The target is acyl carrier protein, with the sequence: MSLQEAESKISTKDQTSKSLQQESTVFNRVKGIVVQQLGVDSQQVTLQANFSEDLGADSLDTVELVMAIEEEFGIEIPDENAEKIVRLSDAVEFIKKAIKSN

The starting binder is a nanobody, numbered sequentially along its chain: QVQLQESGGGLVQPGGSLRLSCAASGFTFSDYFMSWVRQAPGEGREWVSSINPRGDHAYYADSVKGRFTIARDNVKNTLYLLMDSLKSDDTAVYYCARFGGRRHLRLDSWGQGTQVTVSS

Folding the sequences together gives this model.
Amino acid sequence: MSLQEAESKISTKDQTSKSLQQESTVFNRVKGIVVQQLGVDSQQVTLQANFSEDLGADSLDTVELVMAIEEEFGIEIPDENAEKIVRLSDAVEFIKKAIKSN
Amino acid sequence: QVQLQESGGGLVQPGGSLRLSCAASGFTFSDYFMSWVRQAPGEGREWVSSINPRGDHAYYADSVKGRFTIARDNVKNTLYLLMDSLKSDDTAVYYCARFGGRRHLRLDSWGQGTQVTVSS
């Protein structure tokens, strides 16, 4: 195994680690918003959590959540995309795509 | 002190139009998301529309999409709601509200409301 091959493997591992860090950072930031806004236990706020069914968000809570996400991440969430955000994972996925496009 | 003052409500026939205004003072208006929320007699508050600080991105409740337009004038510190094709179900007190941002993550300041009545 050449030195260049070893460095390439290390570089690939570093890129994977950065991607996982970015995803964790987005999740934790969204989780922080949700805990503060809805007053729920942080253990309830998982990637699979449904804002309405699992966390008790009503329609006003949902609108406030969208506004909070736009401010936190400096992004715009079109109405049609906001309607598709029903779980934490939906929000995280949208934010990741929106951040990459900016 | 944050102050929000709604005006422009009134009595209108079904199918009619109204323009609501909200004069804002006591804060940097252009830094905040703004919203319209309405409340019919004996009911809870219903979100109607929100607009971003710059004024170029807006959200609407399904019940008002295509009929209402939210707008803002950041020079005059005024929020607007242009209501068209009004129905009896739109009868309510309409409130202007400010989203408190990072400090509160809630609509944290509210006006006193303006009455809209749609009646034949």
């Amino acid at each position: 195994m050449s030195l260049q091959e070893a460095e390439s493997k290390i570089s690939t591992k570093d890129q994977t680690s950065k991607s996982l860090q970015q995803e964790s950072t987005v999740f934790n930031r969204v989780k922080g918003i949700v805990v503060q806004q809805l007053g729920v236990d942080s253990q309830q706020v998982t990637l699979q959590a449904n804002f309405s069914e699992d966390l008790g968000a009503d329609s006003l809570d949902t609108v406030e959540l969208v506004m909070a996400i736009e401010e936190e991440f400096g992004i715009e969430i079109p109405d049609e995309n906001a309607e598709k955000i029903v779980r934490l994972s939906d929000a995280v996925e949208f934010i990741k795509k929106a951040i990459k496009s900016n | 002190q944050v102050q929000l003052q709604e005006s422009g409500g009134g009595l209108v026939q079904p199918g009619g139009s109204l323009r609501l205004s909200c004069a804002a003072s006591g804060f940097t208006f252009s830094d905040y998301f703004m919203s319209w929320v309405r409340q019919a007699p004996g009911e809870g508050r219903e979100w109607v529309s929100s607009i971003n600080p710059r004024g170029d991105h807006a959200y609407y409740a399904d019940s008002v999409k295509g009929r209402f337009t939210i707008a803002r004038d950041n020079v005059k510190n005024t929020l607007y709601l242009l209501m068209d094709s009004l129905k009896s179900d739109d009868t309510a007190v309409y409130y202007c509200a400010r989203f408190g941002g990072r400090r509160h993550l809630r609509l944290d300041s509210w006006g006193q409301g303006t009455q809209v009545t749609v009646s034949s």

All structures and binding outcomes described here are computational predictions, not measurements.

The first variant makes the change F99L in CDR3, and predicted affinity falls sharply. In the parent sequence, the binder's Phe99 rests against the target's helical residues Glu64, Met67, Ala68 and Glu71. With leucine there, the binder has no reliable predicted position on the target, so there are no new contacts to compare. Leucine is hydrophobic but lacks a flat ring, which suggests that hydrophobicity alone is not enough at this site.

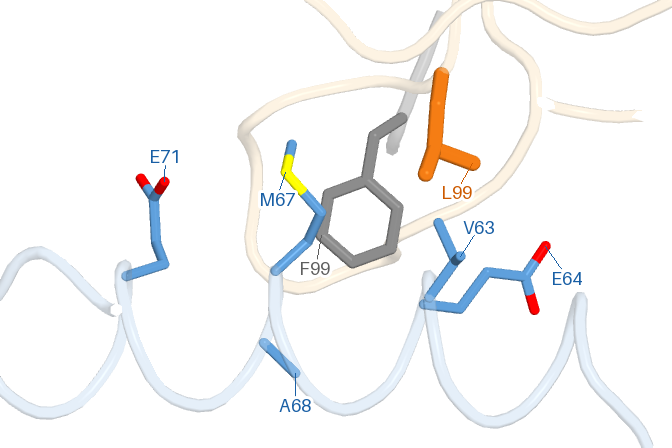
The F99L site, with the old side chain in gray, the new one in orange, and target residues Val63, Glu64, Met67, Ala68 and Glu71 in blue. Here and below, any dashes link polar atoms that lie close in one sampled model; the text goes by what most predictions agree on, which may be fewer bonds.

F99W, at the same position, gives a far poorer predicted binder than the parent sequence. Tryptophan is aromatic, yet the contacts that Phe99 makes along the target helix give way to an uncertain binding mode. The larger double ring probably does not fit the available space, so size seems to matter as well as shape. Phe99 stays.

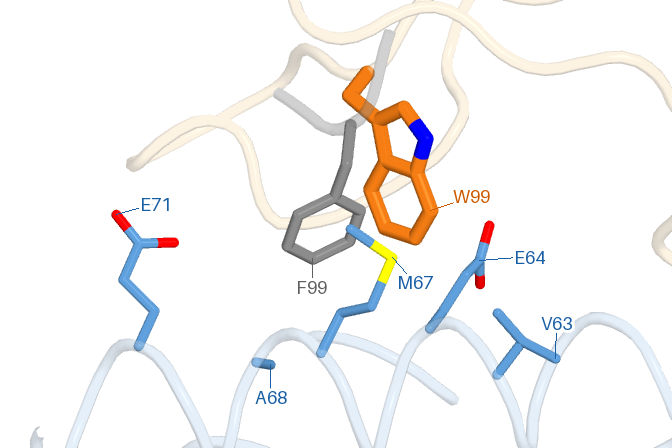
F99W, shown with target residues Val63, Glu64, Met67, Ala68 and Glu71.

The change G101N, also in CDR3, is predicted to destabilize the complex severely. The binder's Gly101 only grazes the target's Glu71, and the asparagine variant cannot be placed with confidence. So slight a contact does not explain the loss. Glycine may allow a loop conformation, or a close approach to the target, that a side chain obstructs.

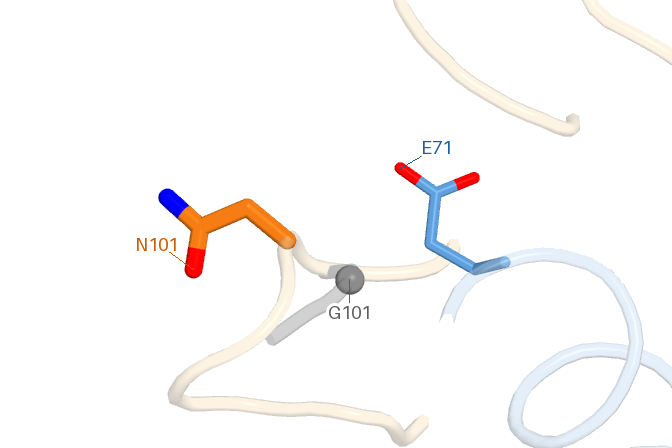
G101N, shown beside the target's Glu71.

With R106G, further along CDR3, the variant underperforms in silico. In the parent sequence, Arg106 lies against the target's Gln37, hydrogen bonds to its backbone, and forms salt bridges with Asp61 and Glu64. Glycine has no side chain to do any of this, and no dependable complex emerges. Losing a positive charge next to these acidic residues is a likely cause, and the change is dropped.

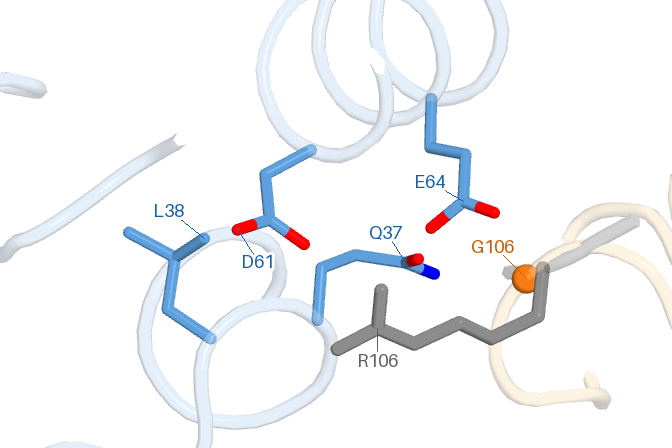
R106G, with target residues Gln37, Leu38, Asp61 and Glu64.

In CDR2, H57K lowers predicted affinity. The binder's His57 sits against a target loop made of Glu76, Ile77 and Pro78, and hydrogen bonds to the backbone of Ile77. Lysine might seem a good partner for Glu76, but the variant's placement is uncertain. A flexible chain ending in an amine probably cannot reproduce the fit and the directed hydrogen bond of the compact imidazole ring.

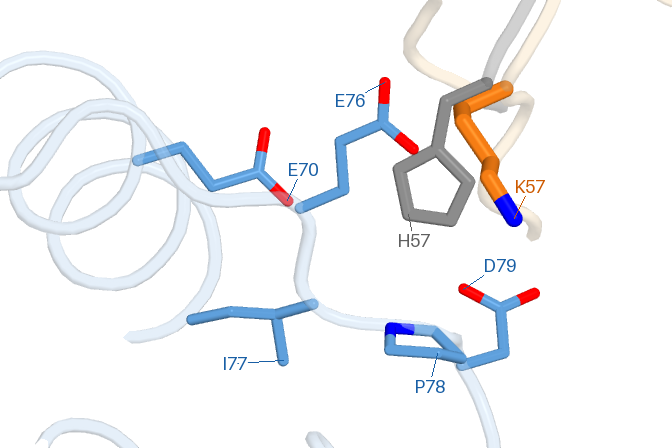
H57K, with target residues Glu70, Glu76, Ile77, Pro78 and Asp79.

The F99V variant underperforms the parent sequence by a wide margin in silico. Valine is short and branches close to the backbone, so it is unlikely to span the target surface from Glu64 to Glu71 that Phe99 covers. No trustworthy structure is available to check this, but the result agrees with a preference for a ring of moderate size.

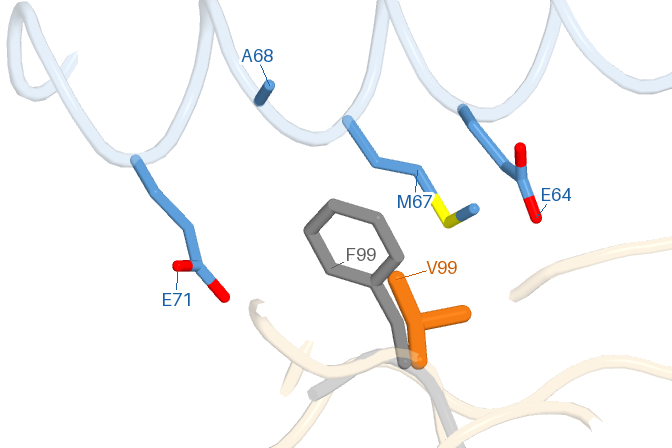
F99V laid onto the parent's pose, with target residues Glu64, Met67, Ala68 and Glu71.

With F33Y in CDR1, predicted affinity rises. The binder's Phe33 contacts the target's Met67, Glu70 and Glu71, and tyrosine keeps these contacts while adding a hydrogen bond to Glu70. Nearby, the binder's His57 also gains a hydrogen bond to Glu70, although both His57 and Tyr59 lose their packing against the target's Ile77. The hydroxyl plausibly helps by offering a donor to an acidic neighbour while the ring stays on Met67. This variant becomes the parent sequence.

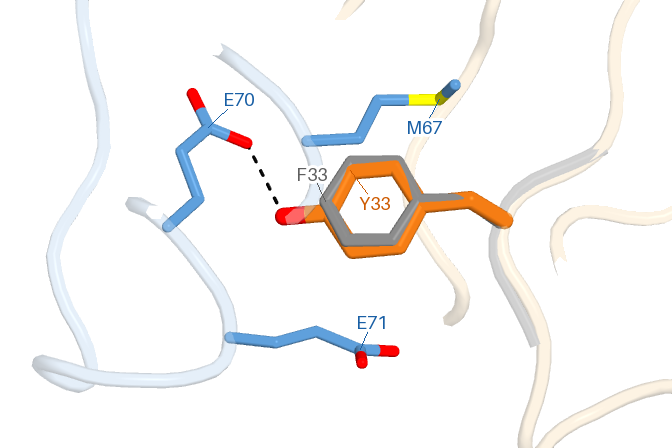
F33Y, with target residues Met67, Glu70 and Glu71.

G101Y, made on the new parent sequence, yields a much poorer predicted binder. Where Gly101 makes only a glancing contact with the target's Glu71, tyrosine leaves the complex without a well-defined arrangement. Both a modest polar side chain and a large aromatic one are costly here, which strengthens the inference that CDR3 needs glycine's small size or backbone freedom.

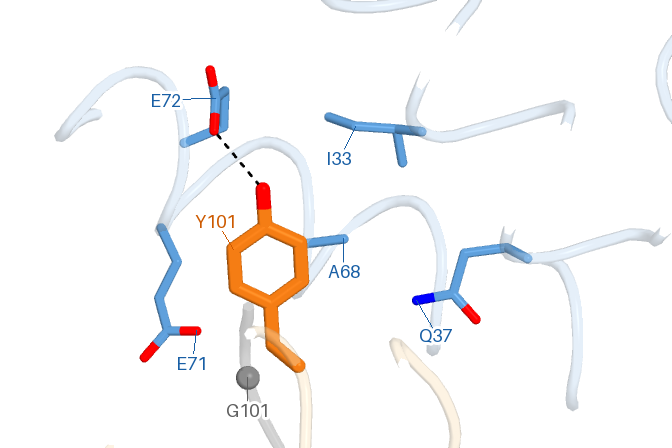
G101Y, with target residues Ile33, Gln37, Ala68, Glu71 and Glu72.

The change F99H is predicted to stabilize the complex. His99 stays against the target's Glu64 and Met67, gives up phenylalanine's contacts with Ala68 and Glu71, and adds a hydrogen bond to Glu64. Histidine may suit the site because it keeps a flat ring of moderate size while supplying a polar partner for the carboxylate.

The surrounding interface shifts too. The binder's Tyr33 leaves Glu70 and hydrogen bonds to the target's Glu71, its Trp47 and Tyr59 gain contacts with the target's Ser59 and Val63 respectively, and its His57 loses the bond to the Ile77 backbone. F99H is carried forward alongside F33Y.

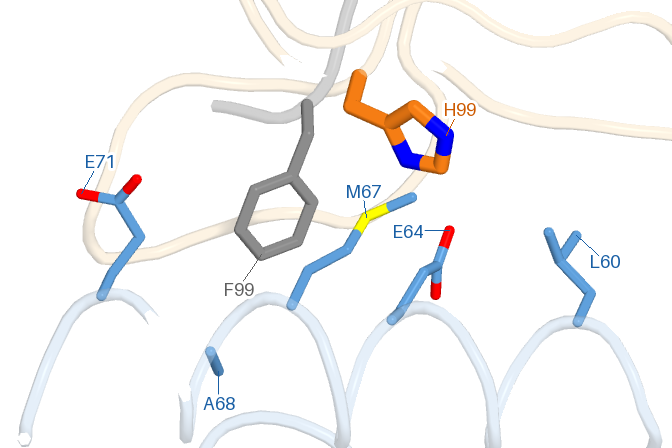
F99H, with target residues Leu60, Glu64, Met67, Ala68 and Glu71.

After H99I, predicted affinity falls steeply. Isoleucine has neither the ring that His99 sets against the target's Glu64 and Met67 nor a side-chain donor for Glu64, and the variant finds no convincing binding mode. Like leucine and valine before it, it suggests that an aliphatic side chain cannot stand in for the ring. His99 is retained.

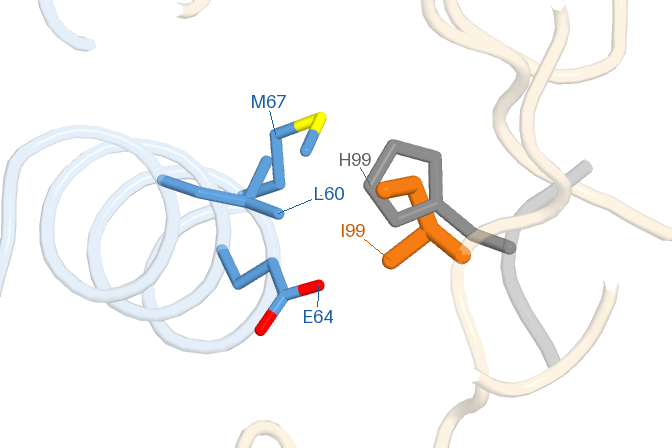
H99I, with target residues Leu60, Glu64 and Met67.

R102F, in CDR3, makes a poorer predicted binder. Arg102 has no persistent contact with the target in the parent sequence, whereas phenylalanine settles against the target's Gln36. The added contact does not account for the decline. One possibility is that a positive charge is useful near this acidic protein even without a fixed partner.

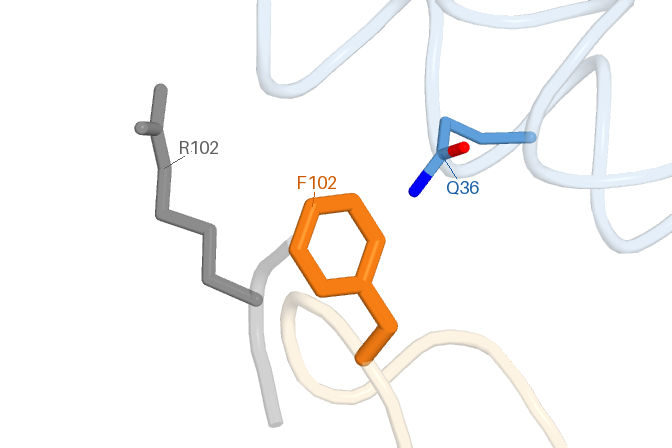
R102F, with the parent binder laid onto the variant's pose and the target's Gln36 drawn.

The CDR2 change S50D is predicted to destabilize the complex greatly. The binder's Ser50 lightly brushes the target's Val63 and Met67, and with aspartate the complex cannot be modelled reliably. A carboxylate is probably expensive to bury beside these hydrophobic residues, particularly on a helix that already carries several negative charges. Serine stays.

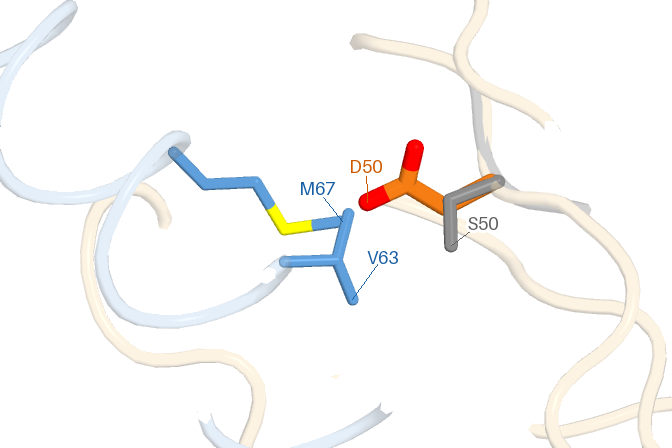
S50D laid onto the parent's pose, with target residues Val63 and Met67.

The Y59H variant, changed in CDR2, outperforms the parent sequence by a wide margin in silico. Tyr59 lies against the target's Val63 and Met67 and hydrogen bonds to Glu70. His59 preserves all of this, and also contacts the target's Asp79 and hydrogen bonds to it. With two ring nitrogens, histidine appears well suited to linking these acidic residues.

Elsewhere on the binder, Ser50 closes in on Met67, His57 regains its bond to the backbone of the target's Ile77, and the Tyr60 backbone bonds to Asp79. Tyr33 and Trp47 lose their packing against the target's Glu71 and Ser59 respectively. The gain may therefore reflect better seating of the whole CDR2 region. Y59H joins the parent sequence.

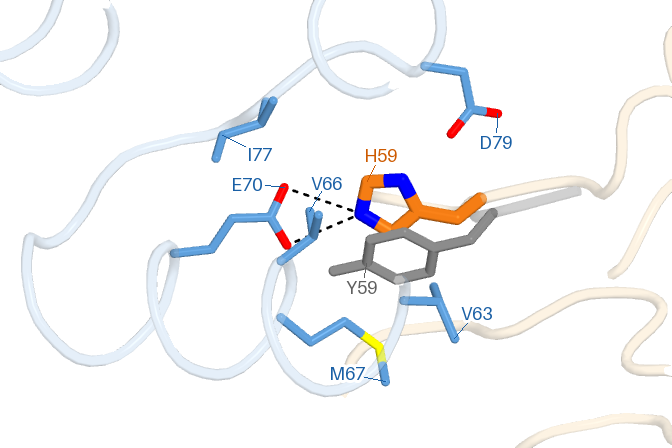
Y59H, with target residues Val63, Val66, Met67, Glu70, Ile77 and Asp79.

With H57R, predicted affinity falls. His57 now hydrogen bonds to the target's Glu70 and to the Ile77 backbone, and leans on Glu76. Arginine keeps the Glu76 contact and forms salt bridges with Glu70 and Glu76, and the binder's Asp56 is no longer close to the like charge of Glu76. All this looks favorable, but the bond to Ile77 is gone. Together with the lysine result, this suggests that histidine's fit against the loop is worth more than a full positive charge.

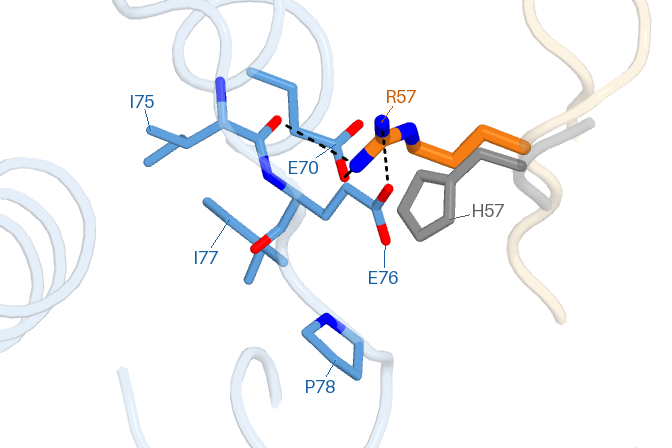
H57R, with target residues Glu70, Ile75, Glu76, Ile77 and Pro78.

R103K, in CDR3, leaves predicted affinity essentially unchanged. Arginine and lysine both make only marginal contact with the target's Gln36 and Gln37. The position seems peripheral, although a swap that keeps the charge cannot show whether that charge matters. The parent sequence keeps Arg103.

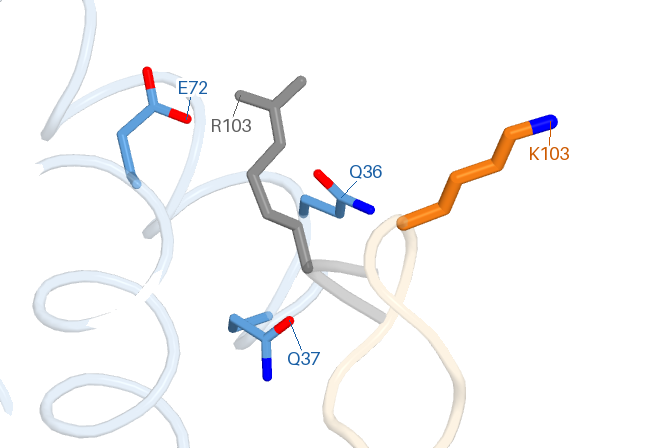
R103K, with target residues Gln36, Gln37 and Glu72.

The L105G variant underperforms heavily in silico. In the parent's CDR3, Leu105 nestles against the target's Met67 and Ala68, while its backbone hydrogen bonds to Gln37. Glycine keeps only faint contact with Gln37, Glu64 and Met67. The binder's His99 also loses its bond to Glu64, and its His104 loses both packing and a hydrogen bond with the target's Gln36. New contacts from the binder's Tyr33 to Glu70 and from Arg106 to Glu64 do not compensate. Leucine probably acts as a hydrophobic anchor that holds neighbouring loop residues in place.

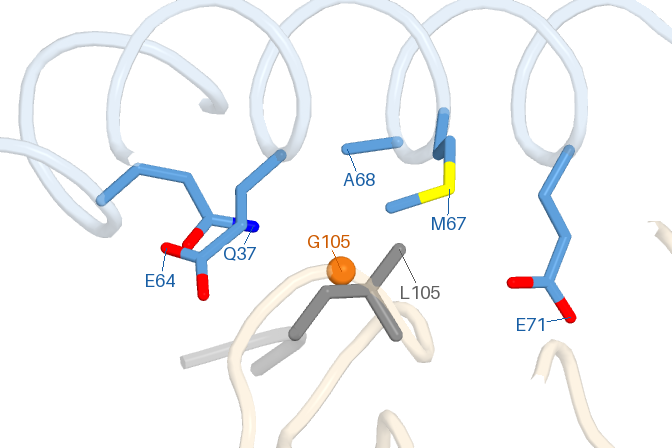
L105G, with target residues Gln37, Glu64, Met67, Ala68 and Glu71.

R106K performs about as well as the parent sequence in silico. In this parent, Arg106 hydrogen bonds to the backbone of the target's Gln37, without the salt bridges it makes in the starting design. Lysine instead pairs with Asp61 and Glu64 and lies along Glu64. The two arrangements seem comparable, and the earlier loss with glycine suggests that a long, positive side chain is what counts. The change is not adopted.

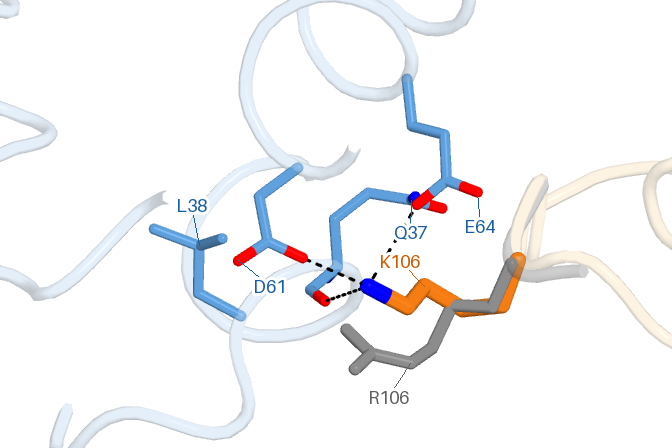
R106K, with target residues Gln37, Leu38, Asp61 and Glu64.

With R102K, predicted affinity holds about level. The binder's Arg102 just reaches the target's Glu71 in this parent, and lysine has no lasting contact. Since lysine is tolerated and phenylalanine is costly, charge or polarity may matter more here than any particular interaction. Arg102 remains.

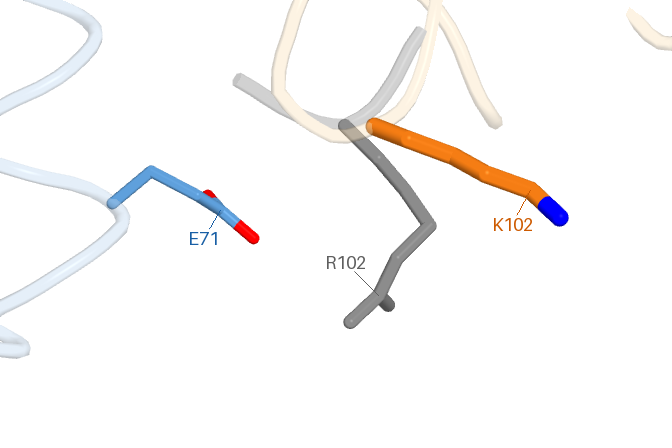
R102K, shown with the target's Glu71.

The best design of the series carries F33Y, Y59H and F99H. It is a far better predicted binder than the starting design, and its interface is modelled with confidence. Its sequence is: QVQLQESGGGLVQPGGSLRLSCAASGFTFSDYYMSWVRQAPGEGREWVSSINPRGDHAHYADSVKGRFTIARDNVKNTLYLLMDSLKSDDTAVYYCARHGGRRHLRLDSWGQGTQVTVSS

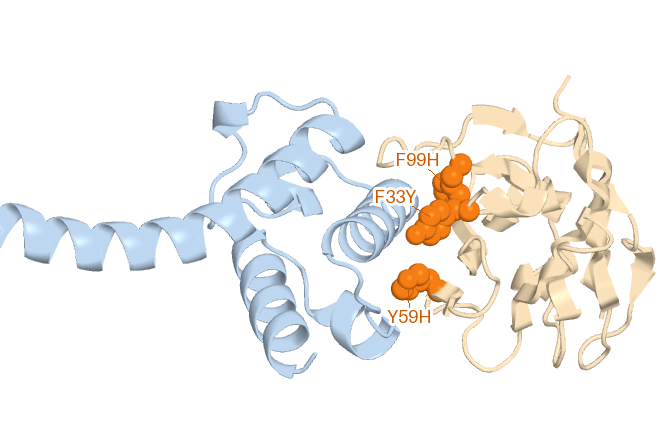
The whole final complex, with the target in pale blue, the binder in pale orange, and the side chains from F33Y, Y59H and F99H as orange spheres.

The predictions favor a binder that covers the target's hydrophobic Leu60, Val63, Met67 and Ala68 while offering hydrogen bonds to the acidic residues around them. On the binder, histidine is the preferred residue among those tried at three positions: 57, facing Glu70 and the Ile77 backbone; 59, between Glu70 and Asp79; and 99, against Glu64 and Met67. Tyrosine is favored over phenylalanine at 33, although its hydrogen bonds vary between models and only its contact with Met67 persists in the final one.

In CDR3, the predictions also favor leucine at 105 over the target's Met67 and Ala68, glycine at 101, and either arginine or lysine at 102, 103 and 106. The binder's Trp47 and Leu107 cover the target's Leu60, and its His104 bonds to Gln36, but no variant tests these positions.

The predictions argue against aliphatic or oversized side chains at 99, added bulk at 101, a negative charge at 50, phenylalanine at 102, and removing the side chain at 105 or 106. They also argue against adding positive charge simply because the target is acidic: at position 57, both lysine and arginine give poorer predicted binders than histidine, even though arginine forms new salt bridges.